Side-chain chemistry of a minibinder against a KANL3/Tex30 hydrolase-like domain

A site that mixes charged and nonpolar groups poses a double problem: a binder must cover the hydrophobic surface while compensating any charge that it removes from water. Here that site lies on a KANL3/Tex30 alpha/beta hydrolase-like domain-containing protein from Gammaproteobacteria, and the binder is a 67-residue miniprotein. All structures and changes in binding described here are computed, not measured.

Target sequence: MDSEFMETVADLFAQRGVKVIRFEFPYMQERRATGKKRPPDRAPKLLECFRSVIAQAVEEGEQLFIGGKSMGGRMATMLASEIDLPLTGCVCFGYPYHAPGKPEKVRNEHFEDASFPILILQGERDAFGTREEIAGYQEFDGVEHKWLVDGNHDLTPRKASGVTQEENLKNAVEMAVEWMKTRA

Starting binder: MSLLEFIKLVLRARFGIDDDDTIRVKILEDTKESYLLDVEVTDPKGNVKRSIIVFDKEEDDIIEGKL

Predicted starting complex, target first:
């Protein structure tokens, strides 16, 4: 689901003239190479991976945005609070504010120290953080939410909503592209 | 709630599993960092999807596996 999700998102970005460079986190790369299970990479290792990829993939004079879905998107937002990179902003699809069933353990402390703007594209019914829940959270300068109608964690709405996942994904990418333009 | 109830809740949210689907979970390995799960999802028609899933204890989320 996540790789198929990101393939769809990358195609939608490309249709609007945004080049997407995709990469695997080191945990997945090591597992593929060795066939062994290992613990998931922690934030320092993931940040090192982002830094390495950025160093290899920059065209002079172009704006560079980072992002991802769910945990990958959250790791990208942590770069905004940890290091000073020449990045224009960060886009997260489905930010996992908390685990379902554990709404009191909210993951947003690093937003206070963000050094570049963050856009969160969130389904209204996302069990990792609903629109209603997030309305009660502290607001942070430079962190914006755009809402996908009746969407769950994959931005999939219920049948009765009158909206499809395909429509939500198209709307999410359109809002992201418009947001990126305002950062130019 | 119980551990298994919690894991099923995360699985439903992460994979968009319908409320009408049945989830069975077996913990194959229990390490400091993760659970290795044998997950079986059965729809009301009896169709079955089965996968090995890695659940991260710190993130309280799925880090590997598909349904």
């Amino acid at each position: 689901m996540d790789s198929e999700f990101m393939e769809t998102v990358a195609d939608l970005f490309a249709q609007r003239g945004v080049k997407v460079i995709r990469f695997e986190f080191p945990y997945m790369q090591e597992r593929r190479a060795t066939g062994k299970k290992r613990p998931p990479d922690r934030a320092p290792k993931l940040l090192e991976c982002f830094r390495s990829v950025i160093a290899q993939a920059v065209e002079e004079g172009e704006q560079l945005f980072i992002g991802g879905k769910s945990m990958g998107g959250r790791m990208a937002t942590m770069l905004a609070s940890e290091i000073d990179l020449p990045l224009t902003g960060c886009v997260c699809f489905g930010y996992p504010y908390h685990a379902p069933g554990k709404p009191e353990k909210v993951r947003n402390e690093h937003f206070e120290d963000a050094s570049f703007p963050i856009l969160i594209l969130q389904g209204e019914r996302d069990a990792f953080g609903t629109r209603e829940e997030i309305a009660g959270y502290q607001e942070f300068d430079g962190v914006e939410h755009k809402w996908l109608v009746d969407g769950n964690h994959d931005l999939t709405p219920r049948k009765a909503s009158g909206v499809t996942q395909e429509e939500n994904l198209k709307n999410a990418v359109e809002m992201a592209v418009e947001w990126m333009k305002t950062r130019a | 709630m119980s551990l298994l109830e919690f894991i099923k809740l995360v699985l439903r949210a992460r994979f968009g599993i319908d409320d009408d689907d049945t989830i069975r979970v077996k913990i194959l390995e229990d390490t400091k960092e993760s659970y290795l799960l044998d997950v079986e999802v059965t729809d009301p028609k009896g169709n079955v999807k089965r996968s090995i899933i890695v659940f991260d204890k710190e993130e309280d989320d799925i880090i590997e596996g598909k349904l």

Each variant is made from, and compared with, the best design so far, called the template. All substitutions are in the binder.

1. E58K/I63A/K66R alters Ile63, which rests on target Met71, Lys66, which hydrogen-bonds to target Ser3, and Glu58, which has no steady partner. The variant severely underperforms in silico, yielding no reliable pose. Lost packing or added positive charge could be responsible.

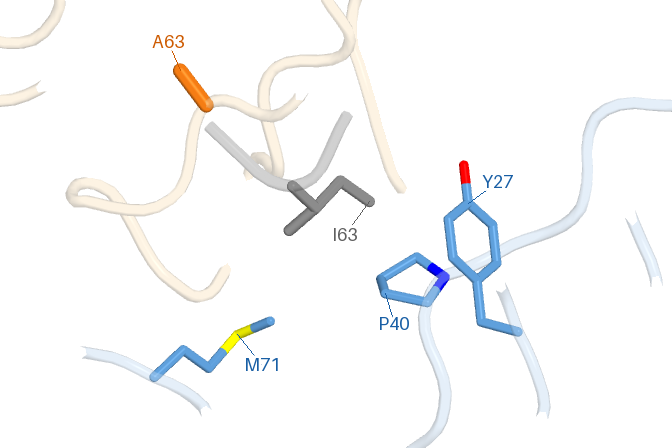
I63A is overlaid on the template's pose near target Tyr27, Pro40 and Met71, with the old side chain gray, the new one orange and target residues blue. Throughout, dashed lines are the polar contacts of just the one model drawn; a bond that most other predictions lack is treated as absent in the text.

2. D60E/D61M/I63V changes the fourth strand, where Asp60 touches target Ala99 and pairs with Lys102, Asp61 lies against target Phe128, and Ile63 meets target Met71. Predicted affinity rises, and the variant becomes the template. Glu60 forms salt bridges with target Lys102 and Lys105, Met61 nestles against target Met71, Pro96 and Phe128, and Val63 makes only glancing contact. Elsewhere, binder Val10 reaches target Phe128 and binder Arg14 pairs with target Asp154. A longer acid and a nonpolar group on the hydrophobic patch plausibly both help, though neither is tested alone.

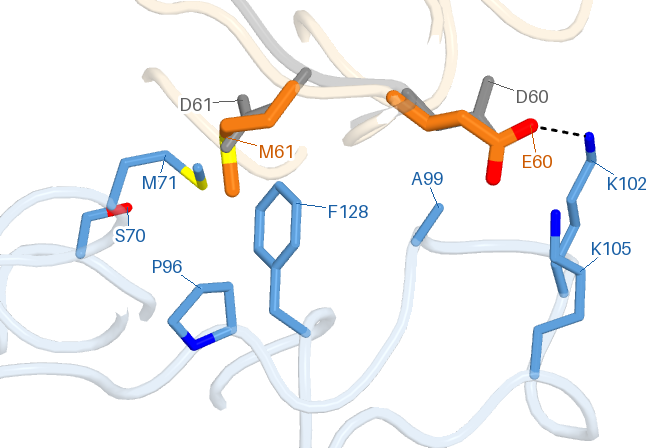
D60E and D61M are shown with target Met71, Pro96, Lys102, Lys105 and Phe128.

3. M1I/F6Y/E59K replaces Met1, which grazes target Gly101; Phe6, seated on target Ala99 and Lys102; and loop residue Glu59, which touches target Met71 and forms salt bridges with Arg74 and Arg107. The modelled interface deteriorates sharply, and the binder cannot be placed with confidence. A lysine facing two arginines is a likely cause, although the other changes may contribute.

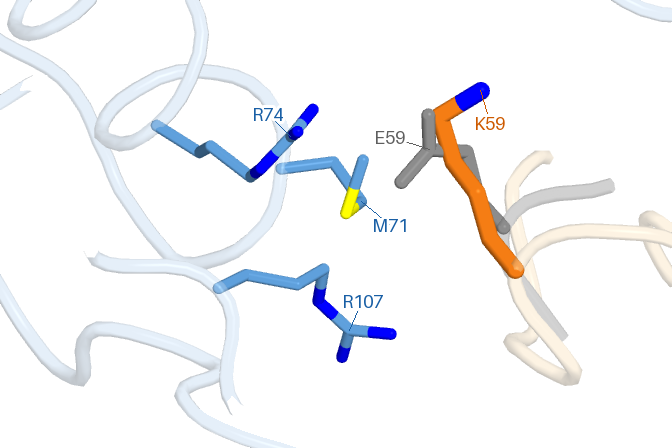
E59K is shown with target Met71, Arg74 and Arg107.

4. E33M/E60S removes two acids: Glu33, which brushes target Arg42, and Glu60, the partner of target Lys102 and Lys105. The pair is predicted to weaken binding. Met33 keeps the same marginal contact, whereas Ser60 loses the salt bridges and only skims target Ala99, which points to position 60.

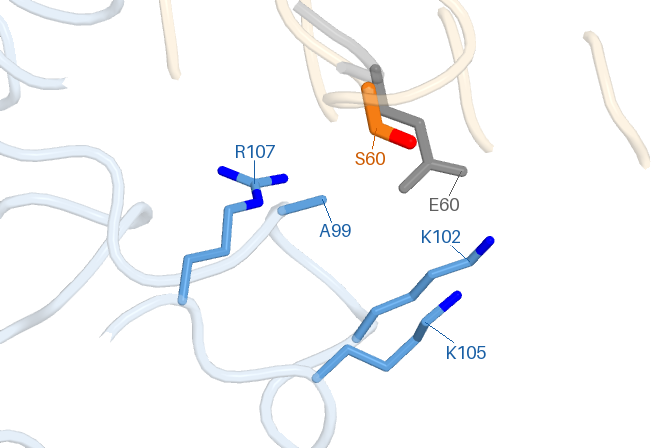
E60S appears beside target Ala99, Lys102, Lys105 and Arg107.

5. F6H/E59N/K66S revisits Phe6, on target Ala99 and Lys102, and Glu59, at the target arginines, along with Lys66, now against target Met1. The variant is inferior by the score. His6 loses target Ala99, while Ser66 retains its contact. Asn59 hydrogen-bonds to target Arg74 and keeps a backbone hydrogen bond to Arg107, but the salt bridges are gone. Both the missing charge and the smaller ring may matter.

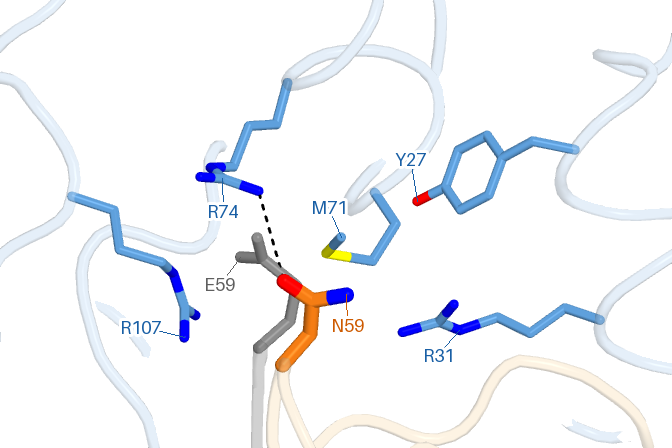
E59N is drawn with target residues including Met71, Arg74 and Arg107.

6. R14E/E29A/E60I reverses the charge of Arg14, a first-helix residue that pairs with target Asp2 and Asp154 and touches Phe128 and His153. It also replaces the unpartnered Glu29 and the lysine-bound Glu60. Predicted affinity falls steeply, and no dependable pose emerges. Removing salt bridges in two places probably outweighs any relief of repulsion between binder Arg14 and nearby target Lys69.

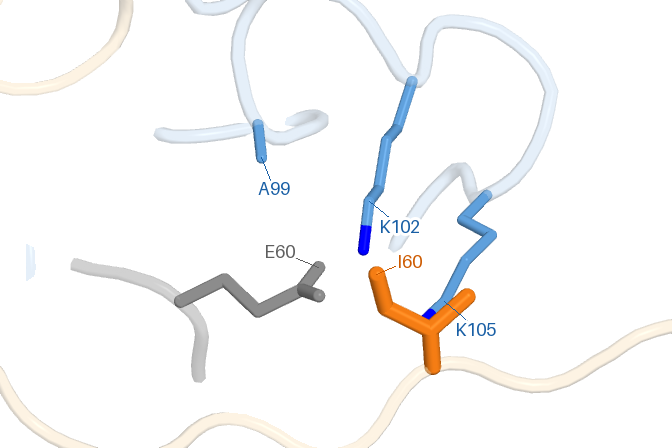
E60I is overlaid on the template's pose beside target Ala99, Lys102 and Lys105.

7. E29K/E64N/K66I changes Glu29, which has no steady contact; Glu64, which meets target Met28 and pairs with Arg31; and Lys66, on target Met1. The variant outperforms the template in silico and replaces it. Lys29 remains unpartnered, and Asn64 and Ile66 touch the target only lightly. With a salt bridge lost, the contacts do not explain the gain.

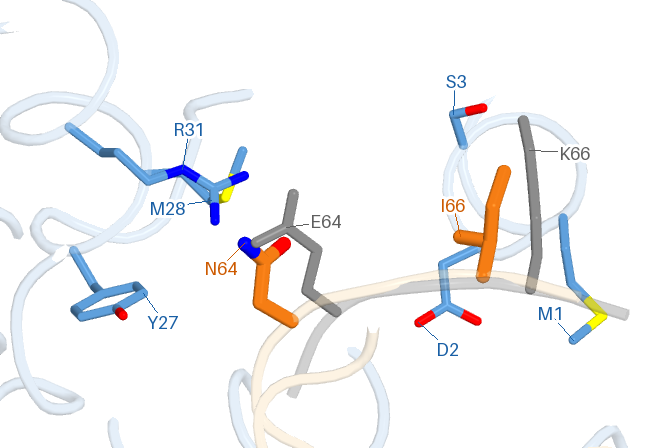
E64N and K66I are shown with target Met1, Asp2, Met28 and Arg31.

8. D30E/K45E/N64E alters Asp30 and Lys45, neither steadily engaged, and Asn64, which grazes target Met28 and Arg31. Predicted affinity is essentially unchanged, so the template stays. Glu64 does not recover its salt bridge and the other two gain no partners, consistent with peripheral roles.

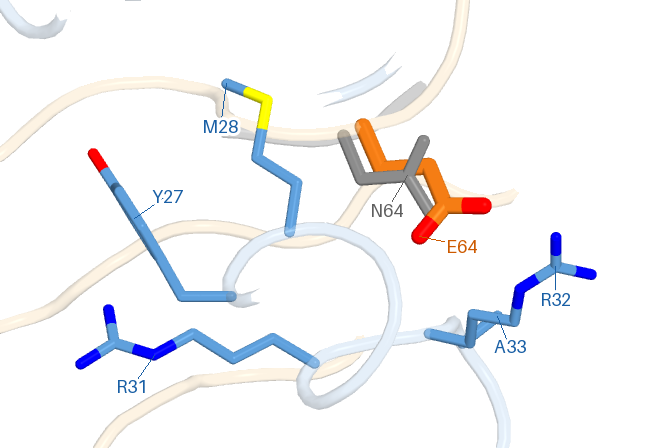
N64E appears near target Tyr27, Met28 and Arg31.

9. K45E/F55M changes Lys45 in a loop and Phe55 in the third strand, both without lasting target contact. The variant is far inferior by the score and has no trustworthy pose. The contacts offer no explanation, although an indirect effect on the binder's fold is possible.

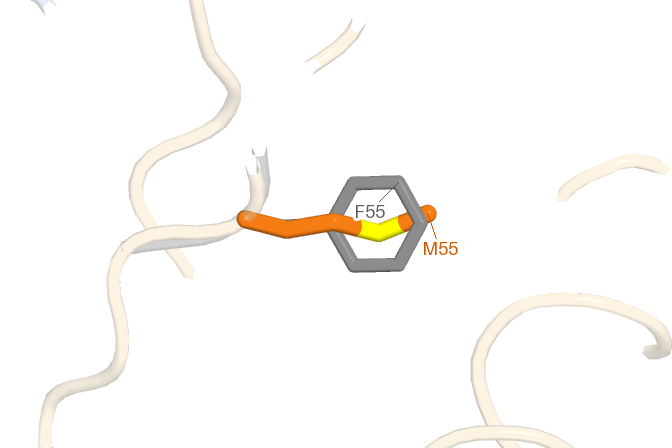
F55M is overlaid on the template's pose, with no target residue close enough to draw.

10. F6N/S34A/E58T replaces Phe6, on target Ala99 and Lys102, the unengaged Ser34, and Glu58, which now has a salt bridge to target Arg42 and a backbone hydrogen bond to Arg107. The modelled interface deteriorates greatly. Asn6 merely brushes target Gly101, and Ala34 and Thr58 make no steady contact. Losses at positions 6 and 58 probably outweigh a contact gained between binder Arg14 and target His153.

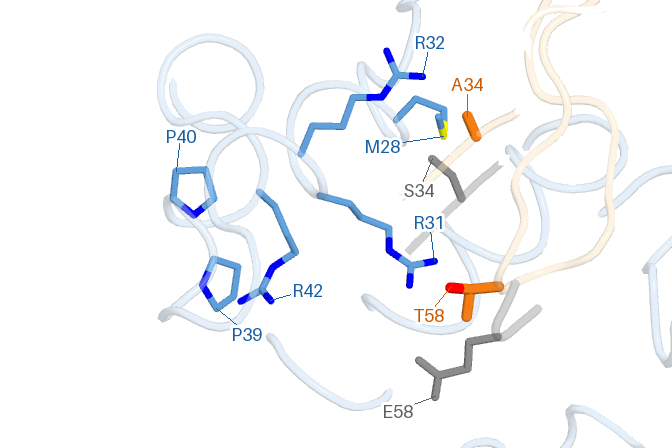
E58T and S34A are shown with target residues including Arg31, Pro40 and Arg42.

11. F6W/R14L/L36D enlarges Phe6, on target Ala99 and Lys102, takes Arg14 from its target aspartates, and replaces the noncontacting Leu36. Predicted affinity falls. In a shifted pose, Trp6 touches target Lys102 and hydrogen-bonds to the Pro100 backbone, while binder Val10 takes over from Ala13 against that proline. Asp36 has no partner, and Leu14 still meets target Phe128 but cannot form salt bridges, a plausible source of the loss.

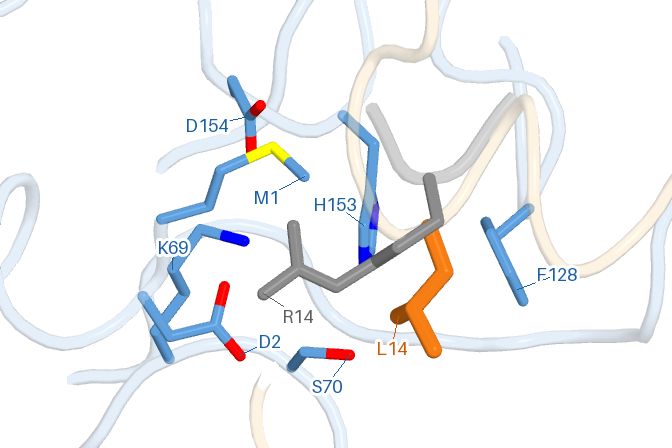
R14L is drawn with target Asp2, Lys69, Phe128 and Asp154.

12. R14F/F55M puts an aromatic ring in place of Arg14, the partner of target Asp2 and Asp154, and again changes the noncontacting Phe55. The combination is predicted to weaken binding greatly, leaving the pose uncertain. Lost charge pairing may again be involved, but it cannot be separated from the effect of Met55.

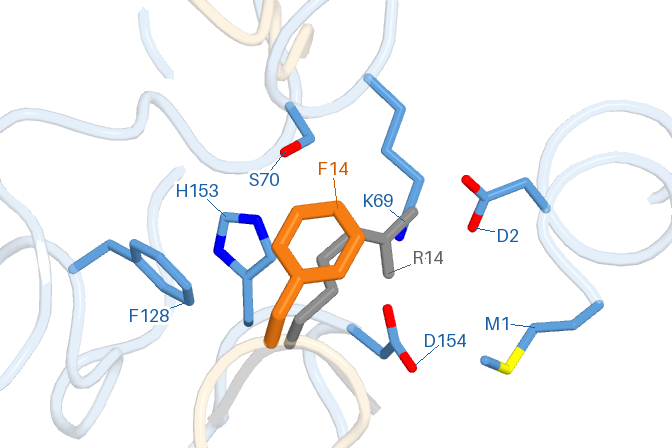
R14F is overlaid on the template's pose among target Asp2, Lys69, Phe128 and Asp154.

13. F55M/N64E alters Phe55, which lacks a target partner, and Asn64, lightly touching target Met28 and Arg31. The variant is superior by the score and becomes the template. Neither new residue makes steady contact, although binder Glu60 now rests on target Ala99. This scarcely explains the gain, but the result suggests that the effect of Met55 depends on the substitutions accompanying it.

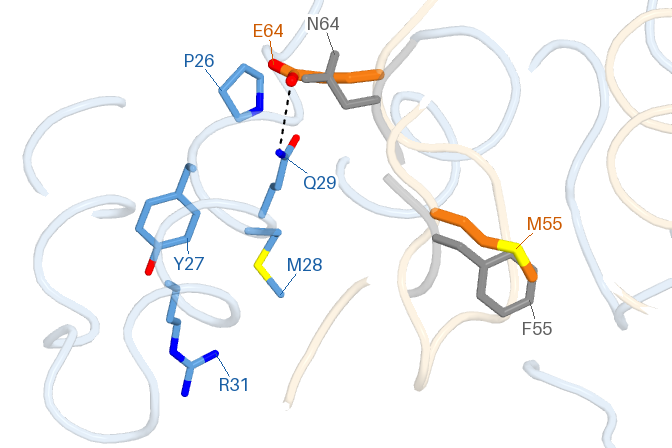
N64E and F55M appear with target residues including Tyr27, Met28 and Arg31.

14. F6A/V54I/G65R trims Phe6, on target Ala99 and Lys102, and changes the unengaged Val54 and Gly65. The variant underperforms badly in silico, with no credible placement. Loss of the ring fits earlier results at position 6, though replacing a loop glycine could also strain the backbone.

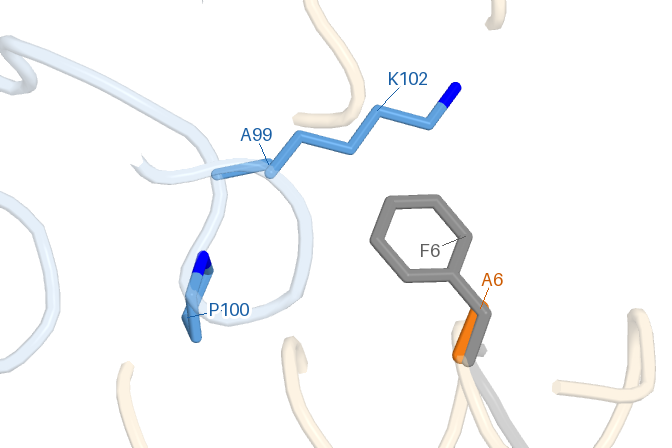
F6A is shown beside target Ala99, Pro100 and Lys102.

15. A13I/R14F/I66F replaces Ala13, against target Pro100 and Phe128; Arg14, at the target aspartates; and Ile66, on target Met1. Predicted affinity falls sharply, and no pose is well supported. Crowding at position 13 may compound the loss of the arginine's salt bridges.

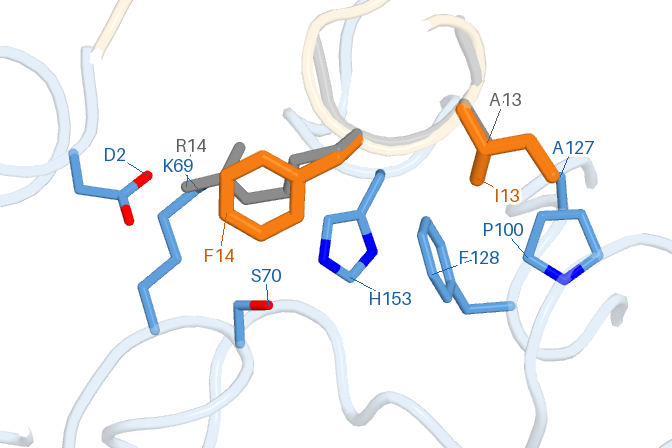
R14F and A13I are overlaid on the template's pose near target Asp2, Pro100 and Phe128.

16. M1F/E60R changes Met1, on target Gly101, and Glu60, which touches target Ala99 and now pairs with Lys102 and Arg107. The result is far inferior by the score, and its binding geometry is unresolved. Repulsion between Arg60 and the basic target loop is the simplest inference, though Phe1 is not tested separately.

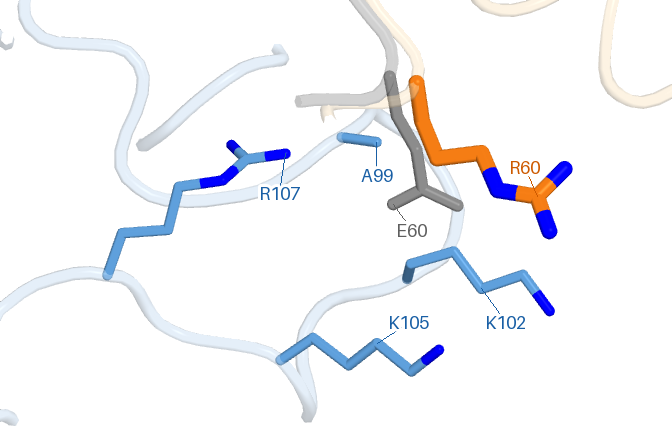
E60R is drawn with target Ala99, Lys102, Lys105 and Arg107.

The best design overall is variant 13, which carries E29K/F55M/D60E/D61M/I63V/K66I, position 64 having returned to glutamate. It far outperforms the starting binder in silico, and its interface is predicted with confidence.

Final binder: MSLLEFIKLVLRARFGIDDDDTIRVKILKDTKESYLLDVEVTDPKGNVKRSIIVMDKEEEMIVEGIL

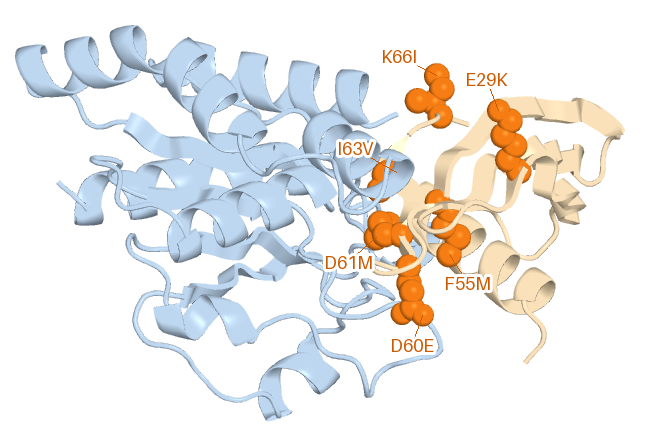
The final complex is shown with the target pale blue, the binder pale orange and side chains that differ from the start as orange spheres.

The predictions favor a nonpolar center flanked by complementary charges, although every preference is inferred from combined substitutions. At the center, binder Met61 covers target Met71, Pro96 and Phe128. Binder Leu9, Val10 and the small Ala13 lie on target Pro100, the latter two also reaching Phe128. Phenylalanine is favored at position 6, against target Ala99 and Lys102, since every variant replacing it scores lower, even with another aromatic ring.

Around this center, the models favor glutamates at binder positions 59 and 60, facing target Arg74, Lys102 and Arg107, and arginine at position 14, facing target Asp2 and Asp154. They argue against neutralizing or reversing these charges, and against assuming that a substitution without target contact is harmless.